Student: Which surface of the target, bacterial large ribosomal subunit protein uL24, does this 79-residue minibinder cover?

Target: MAKAKVHVKKGDTVMVISGKSAGKKGKVLEVMPKEGRLVVEGANIAKRHTRPTQKMPQGGIVEKEAPMAGSNVMIFCPKCNAPRRINKEKVTAGGREKRIRVCNKCGEAFDK

Starting binder: QLDYMEAFAWFLYKVFEGGPEEVKRSGREAMEAIRRERGKISKKDAYKMLKAFKMLREKNPQYKKLAEELIREVEKLLQ

Here is the predicted structure of the unmutated complex.
């Protein structure tokens, strides 16, 4: 069936525009394309209660980035130093045409 | 010049990272972008912005007046 895609990739810098983490800027750590979700460094921190283990006999609360919807982020263009929309551009590499993601304003490539 | 969603994202970032003057400036830019592009803003985006501006008002009392202005501008989109 139709795949739920995310417009950003692991390693992109993004800005969070919705949810409790709105306003944060961070690197994409993981993308979950089937779910249309991603994990952003330093954003959407969730508390998890841990059970006692050998390494942590008392247990505790750990904080870790939880997934968020792709619609909650915009890509950050390092050349513009601003959040931007993504356009696709055809380029020829190795005799083949392919579409790469570029900044909608300055044309800086996000793929490579 | 930022479109309305870019200006919105930039404003949220400045609330998190910037000083008072940067927040006020970026907030004014967001307000003007919303006004400029009023006919292009979907209800989905309007609700997203409204929720964020209400959260700004709640969590940042120093920006309450600015947040209320932004809320009013977005509410016009939903009328």
């Amino acid at each position: 069936m139709a795949k739920a895609k995310v417009h950003v990739k692991k390693g992109d810098t993004v800005m969070v525009i919705s949810g409790k983490s709105a306003g944060k800027k961070g690197k994409v750590l993981e993308v979950m394309p089937k779910e249309g979700r991603l994990v952003v460094e330093g954003a959407n921190i969730a508390k998890r209660h841990t059970r006692p283990t050998q390494k942590m006999p008392q247990g505790g609360i750990v904080e870790k980035e939880a997934p968020m919807a792709g619609s909650n982020v915009m890509i950050f263009c390092p050349k513009c130093n601003a959040p931007r929309r993504i356009n696709k551009e055809k380029v020829t590499a190795g005799g083949r045409e392919k579409r790469i993601r570029v900044c909608n304003k300055c044309g800086e490539a996000f793929d490579k | 010049q930022l479109d309305y969603m870019e200006a919105f994202a930039w404003f949220l970032y400045k609330v998190f990272e910037g000083g008072p003057e940067e927040v006020k400036r970026s907030g004014r830019e967001a307000m003007e972008a919303i006004r400029r592009e009023r006919g292009k803003i979907s209800k989905k985006d309007a609700y997203k912005m409204l929720k964020a501006f209400k959260m700004l008002r709640e969590k940042n009392p120093q920006y309450k007046k600015l947040a209320e202005e932004l809320i009013r501008e977005v509410e016009k989109l939903l009328q």

Tutor: It covers strands and loops carrying the nonpolar M15, I17, M74, F76 and P83, along with the basic K25, R84, R85 and K105. All structures and binding effects here come from computation, not measurement.

Student: What happens with Y13S and M55W in the binder?

Tutor: Y13, in helix 1, rests against target M15 and K25, and M55, in helix 3, against target K20. Predicted affinity decreases sharply from the start, and no reliable pose emerges. Losing the ring may leave a gap, or tryptophan may be too bulky.

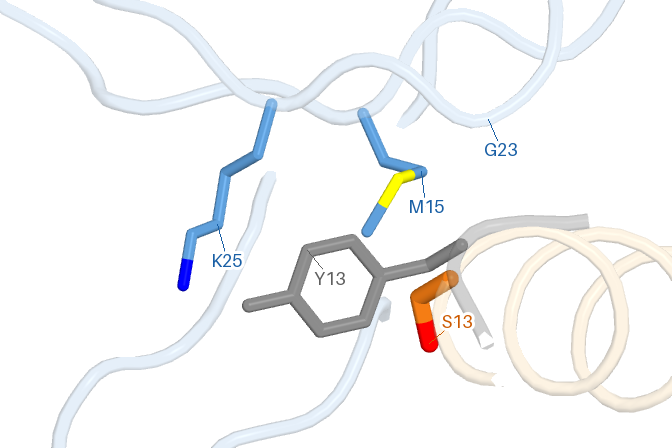
Binder Y13S is shown near target M15, G23 and K25, with the old side chain gray, the new one orange and target residues blue. In every panel, a dashed line is a polar contact in that particular model; the text follows the consensus of the predictions, so the two can differ.

Student: What about Q1D with L12S?

Tutor: Q1, in the opening loop, makes a backbone hydrogen bond to target K105, and L12, in helix 1, touches target I17. This design underperforms the start in silico. D1 only grazes target R84 and K105, and S12 only grazes A22 and G23. Either lost interaction could be responsible, although binder W10 gains contact with target M15.

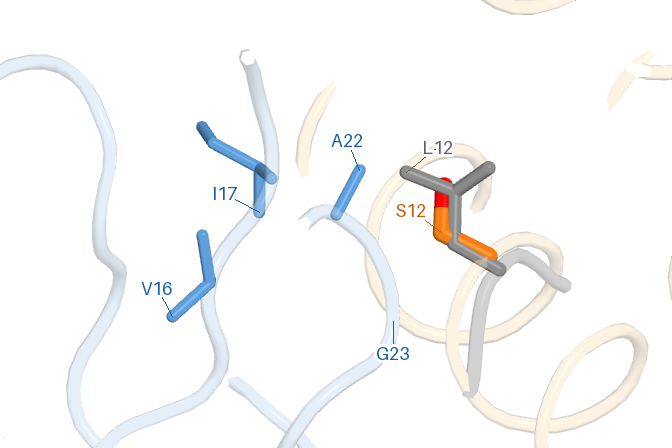
Binder L12S is shown with target V16, I17, A22 and G23.

Student: And A9M with Y13F?

Tutor: A9, in helix 1, sits against target P83, and Y13 against M15 and K25. The pair is predicted to diminish binding greatly, leaving the binder's placement uncertain. Phenylalanine keeps the ring, so crowding by methionine is a plausible but unproven cause.

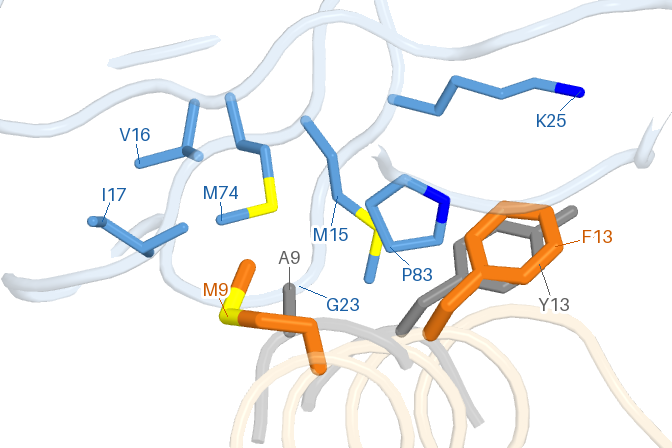
Binder A9M and Y13F are shown with target residues including M15, K25 and P83.

Student: How do W10N and K48R fare?

Tutor: W10, in helix 1, covers target A82 and P83. K48, in helix 3, lies along target I17 and S18 and hydrogen-bonds to the S71 backbone. This design is expected to be a weaker binder. R48 adds a hydrogen bond to target S18, but N10 hardly reaches P83, suggesting that lost nonpolar contact outweighs the gain.

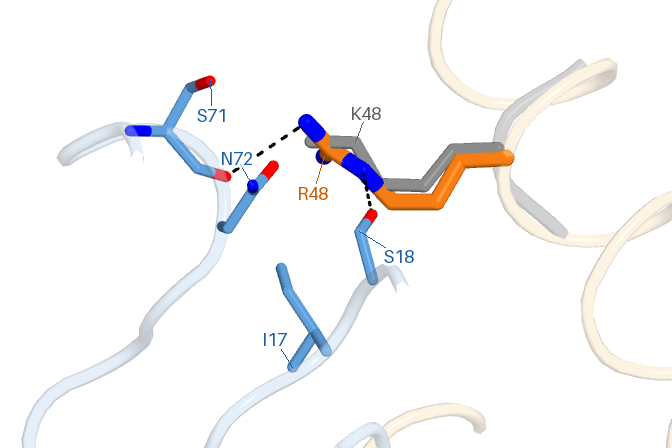
Binder K48R is shown with target I17, S18, S71 and N72.

Student: What do Y13H and M55L do?

Tutor: Y13 touches target M15 and K25, and M55 touches K20. Predicted affinity is about unchanged, so the start remains the best design so far. H13 keeps both contacts and hydrogen-bonds to the target G23 backbone, while L55 has no lasting contact. Another ring apparently serves at 13, and position 55 may matter little.

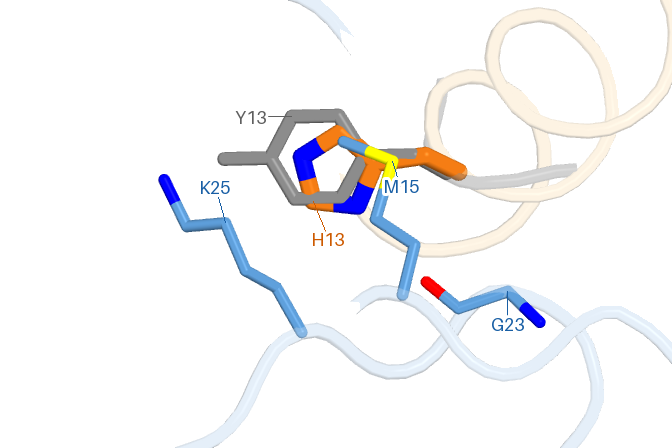
Binder Y13H is shown with target M15, G23 and K25.

Student: What about Y4F with L12P?

Tutor: Y4, in helix 1, only brushes target R85, while L12 meets I17. The pair is expected to reduce affinity. F4 still brushes R85, but P12 lies against target A22 instead, and binder E6 and K48 lose packing against target R84 and I17, respectively. Proline may distort the helix and shift the interface.

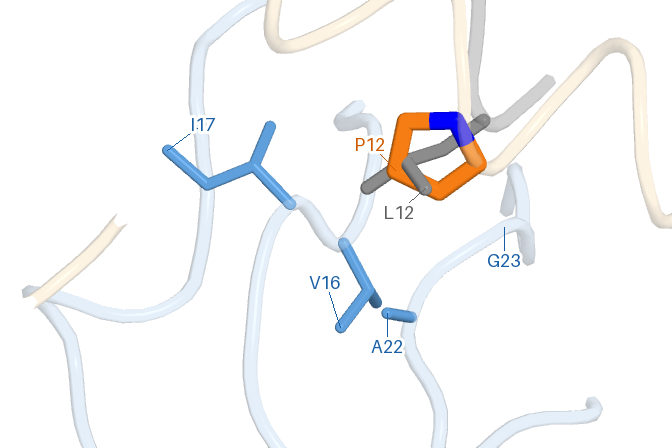
Binder L12P is shown with target V16, I17, A22 and G23.

Student: And M5F with E6S?

Tutor: In helix 1, M5 touches target I17 and M74, while E6 lies against R84, forms a salt bridge with it and hydrogen-bonds to N104. Predicted affinity decreases. F5 keeps methionine's partners and adds target R85, but S6 has only a hydrogen bond to the P83 backbone. Losing the charge pair probably costs more than the ring offers.

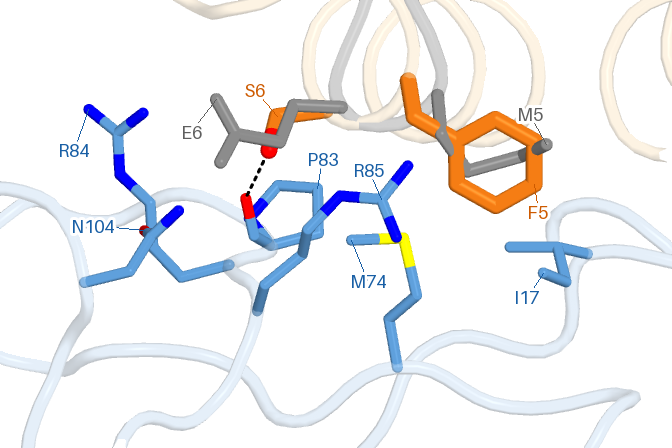
Binder M5F and E6S are shown with target I17, M74, P83, R84, R85 and N104.

Student: What happens with L2I and F8I?

Tutor: L2, in the opening loop, skims target A82 and R84, and F8, in helix 1, leans on I17. The design underperforms heavily in silico and has no dependable pose. Beta-branched isoleucine may suit the helix poorly, but there are no contacts to settle the cause.

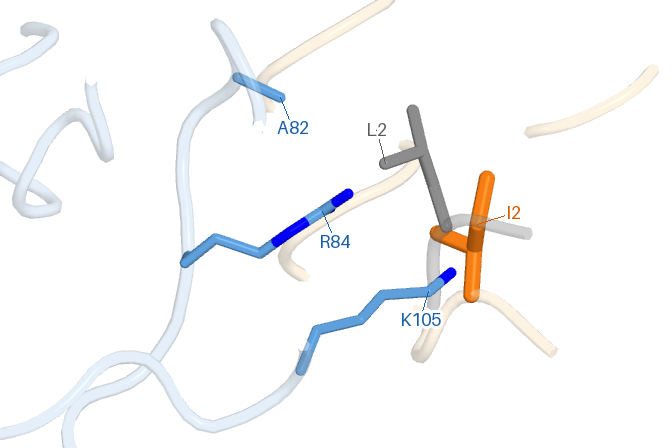
Binder L2I is shown with target A82, R84 and K105.

Student: How about L2D with K48R?

Tutor: L2 again skims target A82 and R84, while K48 meets I17, S18 and the S71 backbone. This pair is predicted to boost binding, giving a new best design so far, and both substitutions carry forward. D2 forms salt bridges with target R84 and K105, and R48 keeps lysine's contacts while adding a hydrogen bond to S18. These polar gains seem to outweigh lost packing of binder M5 on target M74 and binder F8 on target I17, though neither substitution is tested alone.

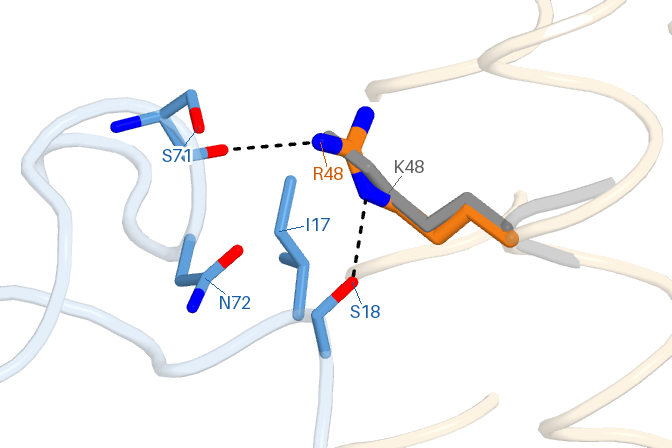
Binder K48R is shown with target I17, S18, S71 and N72.

Student: From there, what do D2S and L12R do?

Tutor: D2 pairs with target R84 and K105, and L12 rests on I17. Predicted affinity falls far below that of the best design so far. S2 has just a hydrogen bond to target R84, and R12 one to the I17 backbone. These are probably poor replacements for salt bridges and nonpolar packing.

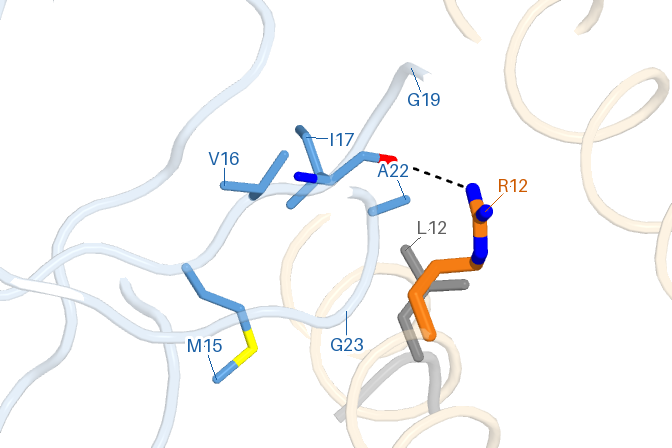
Binder L12R is shown with target residues including I17, A22 and G23.

Student: And W10F with M55N?

Tutor: In the best design so far, W10 contacts target A82, and M55 just reaches G19. The design performs about equally in silico, and neither substitution is kept. F10 covers target A82 and P83, while N55 makes no stable contact. A smaller aromatic ring seems sufficient at 10.

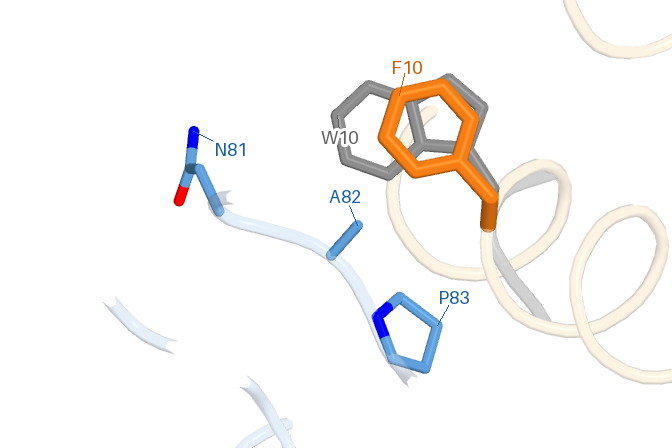
Binder W10F is shown with target N81, A82 and P83.

Student: What about D2N and R48K?

Tutor: D2 bridges to target R84 and K105, and R48 meets I17, S18 and the S71 backbone. A weaker binder is expected. N2 only hydrogen-bonds to target R84, and K48 loses the I17 packing and S18 hydrogen bond. Asparagine resembles aspartate in shape, so charge may matter at 2, but the change at 48 could share the blame.

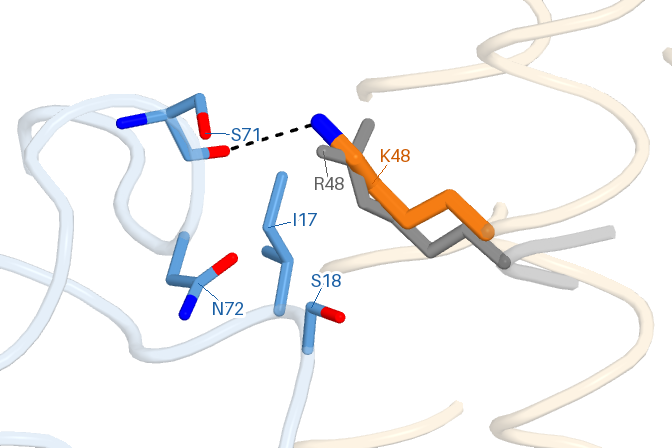
Binder R48K is shown with target I17, S18, S71 and N72.

Student: How do A9M and L12Y fare?

Tutor: A9 touches target P83, and L12 touches I17. Together they are expected to reduce affinity severely once substituted, and no trustworthy pose results. Both designs containing A9M behave this way, which suggests limited room at 9, although tyrosine could also crowd the interface.

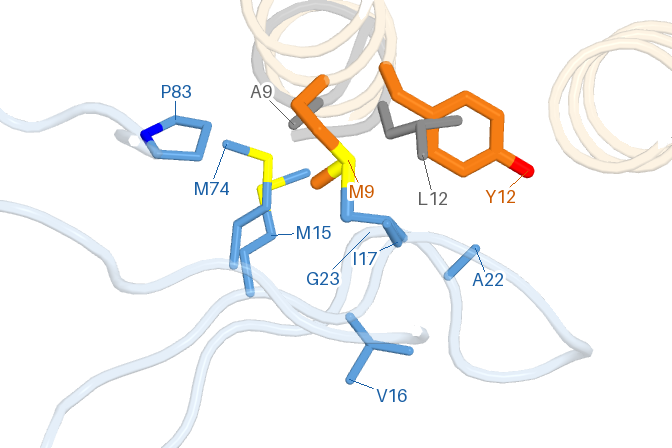
Binder A9M and L12Y are shown with target residues including I17, A22 and P83.

Student: What happens with Y13W and F16I?

Tutor: Y13 now lies against target M15, K25 and F76 and hydrogen-bonds to K25. F16, also in helix 1, covers target G23 and K24. This design outperforms the best design so far in silico and replaces it. W13 and I16 keep those packing partners, without the hydrogen bond, and binder M5 shifts from target R85 to M74. The broader tryptophan ring may cover its patch more fully, though isoleucine could also contribute.

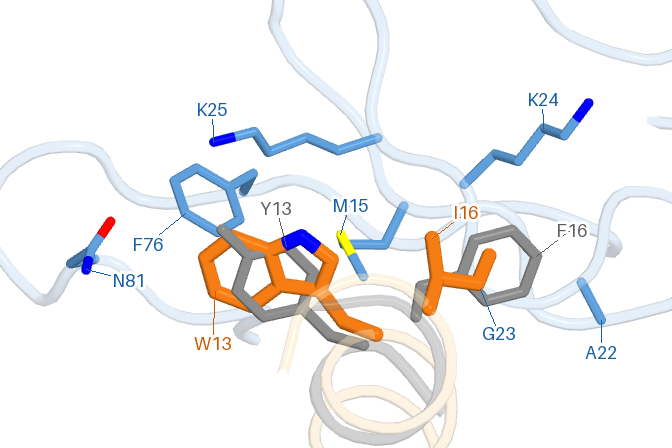
Binder Y13W and F16I are shown with target residues including M15, G23, K24, K25 and F76.

Student: And E6Y with I16E?

Tutor: E6 forms salt bridges with target R84 and K105 and hydrogen-bonds to N104, while I16 rests on G23 and K24. Predicted affinity decreases steeply, with no clear pose. Tyrosine cannot supply the negative charge, and glutamate may pack poorly at 16, so either could be costly.

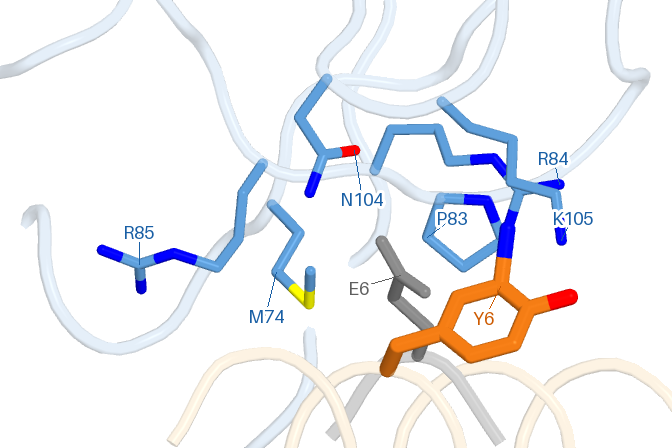
Binder E6Y is shown with target residues including R84, N104 and K105.

Student: What do D3Q and R48Y do?

Tutor: D3, in the opening loop, lies against target R85 in a salt bridge. R48 touches target I17 and hydrogen-bonds to S18 and the S71 backbone. The pair is predicted to diminish binding greatly, and the binder cannot be placed reliably. Glutamine removes a charge, and a rigid tyrosine probably cannot reproduce arginine's hydrogen bonds.

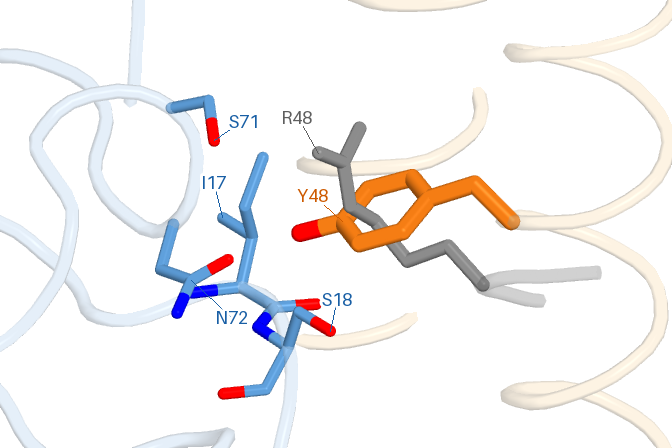
Binder R48Y is shown with target I17, S18, S71 and N72.

Student: Which design is best overall?

Tutor: The one carrying L2D, Y13W, F16I and K48R. It has a confidently modelled interface and is expected to be a far stronger binder than the start.

Its sequence is: QDDYMEAFAWFLWKVIEGGPEEVKRSGREAMEAIRRERGKISKKDAYRMLKAFKMLREKNPQYKKLAEELIREVEKLLQ

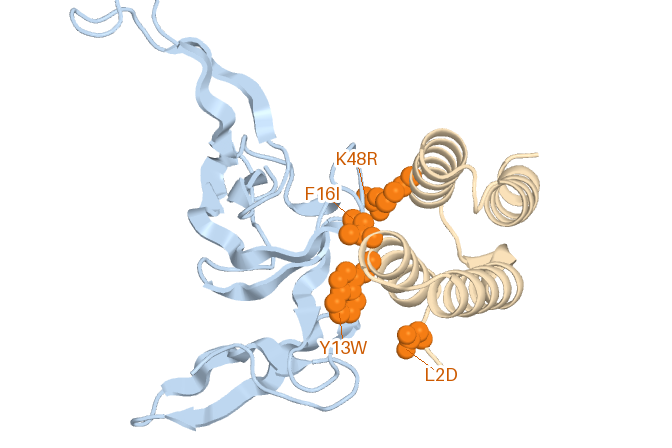
The whole final complex is shown with the target pale blue, the binder pale orange and the side chains changed by L2D, Y13W, F16I and K48R as orange spheres.

Student: What does this target want from a binder?

Tutor: The predictions favor acidic side chains at binder positions 2, 3 and 6, facing target R84, R85 and K105. Along helix 1 they favor a largely nonpolar face: methionine at 5 against target M74, small alanine at 9 against P83, an aromatic ring at 10 over A82 and P83, and leucine at 12 against I17. That face continues with a ring at 13 against target M15, K25 and F76, best as tryptophan paired with isoleucine at 16 over G23 and K24. From helix 3, arginine at 48 reaches target S18 and the S71 backbone, while position 55 seems to need no contact.

Because the substitutions come in pairs, individual preferences remain inferences. The predictions disfavor designs that neutralize the acidic cluster, enlarge position 9, strip the rings from 10 or 13, put a polar residue or proline at 12, or place glutamate at 16 or tyrosine at 48.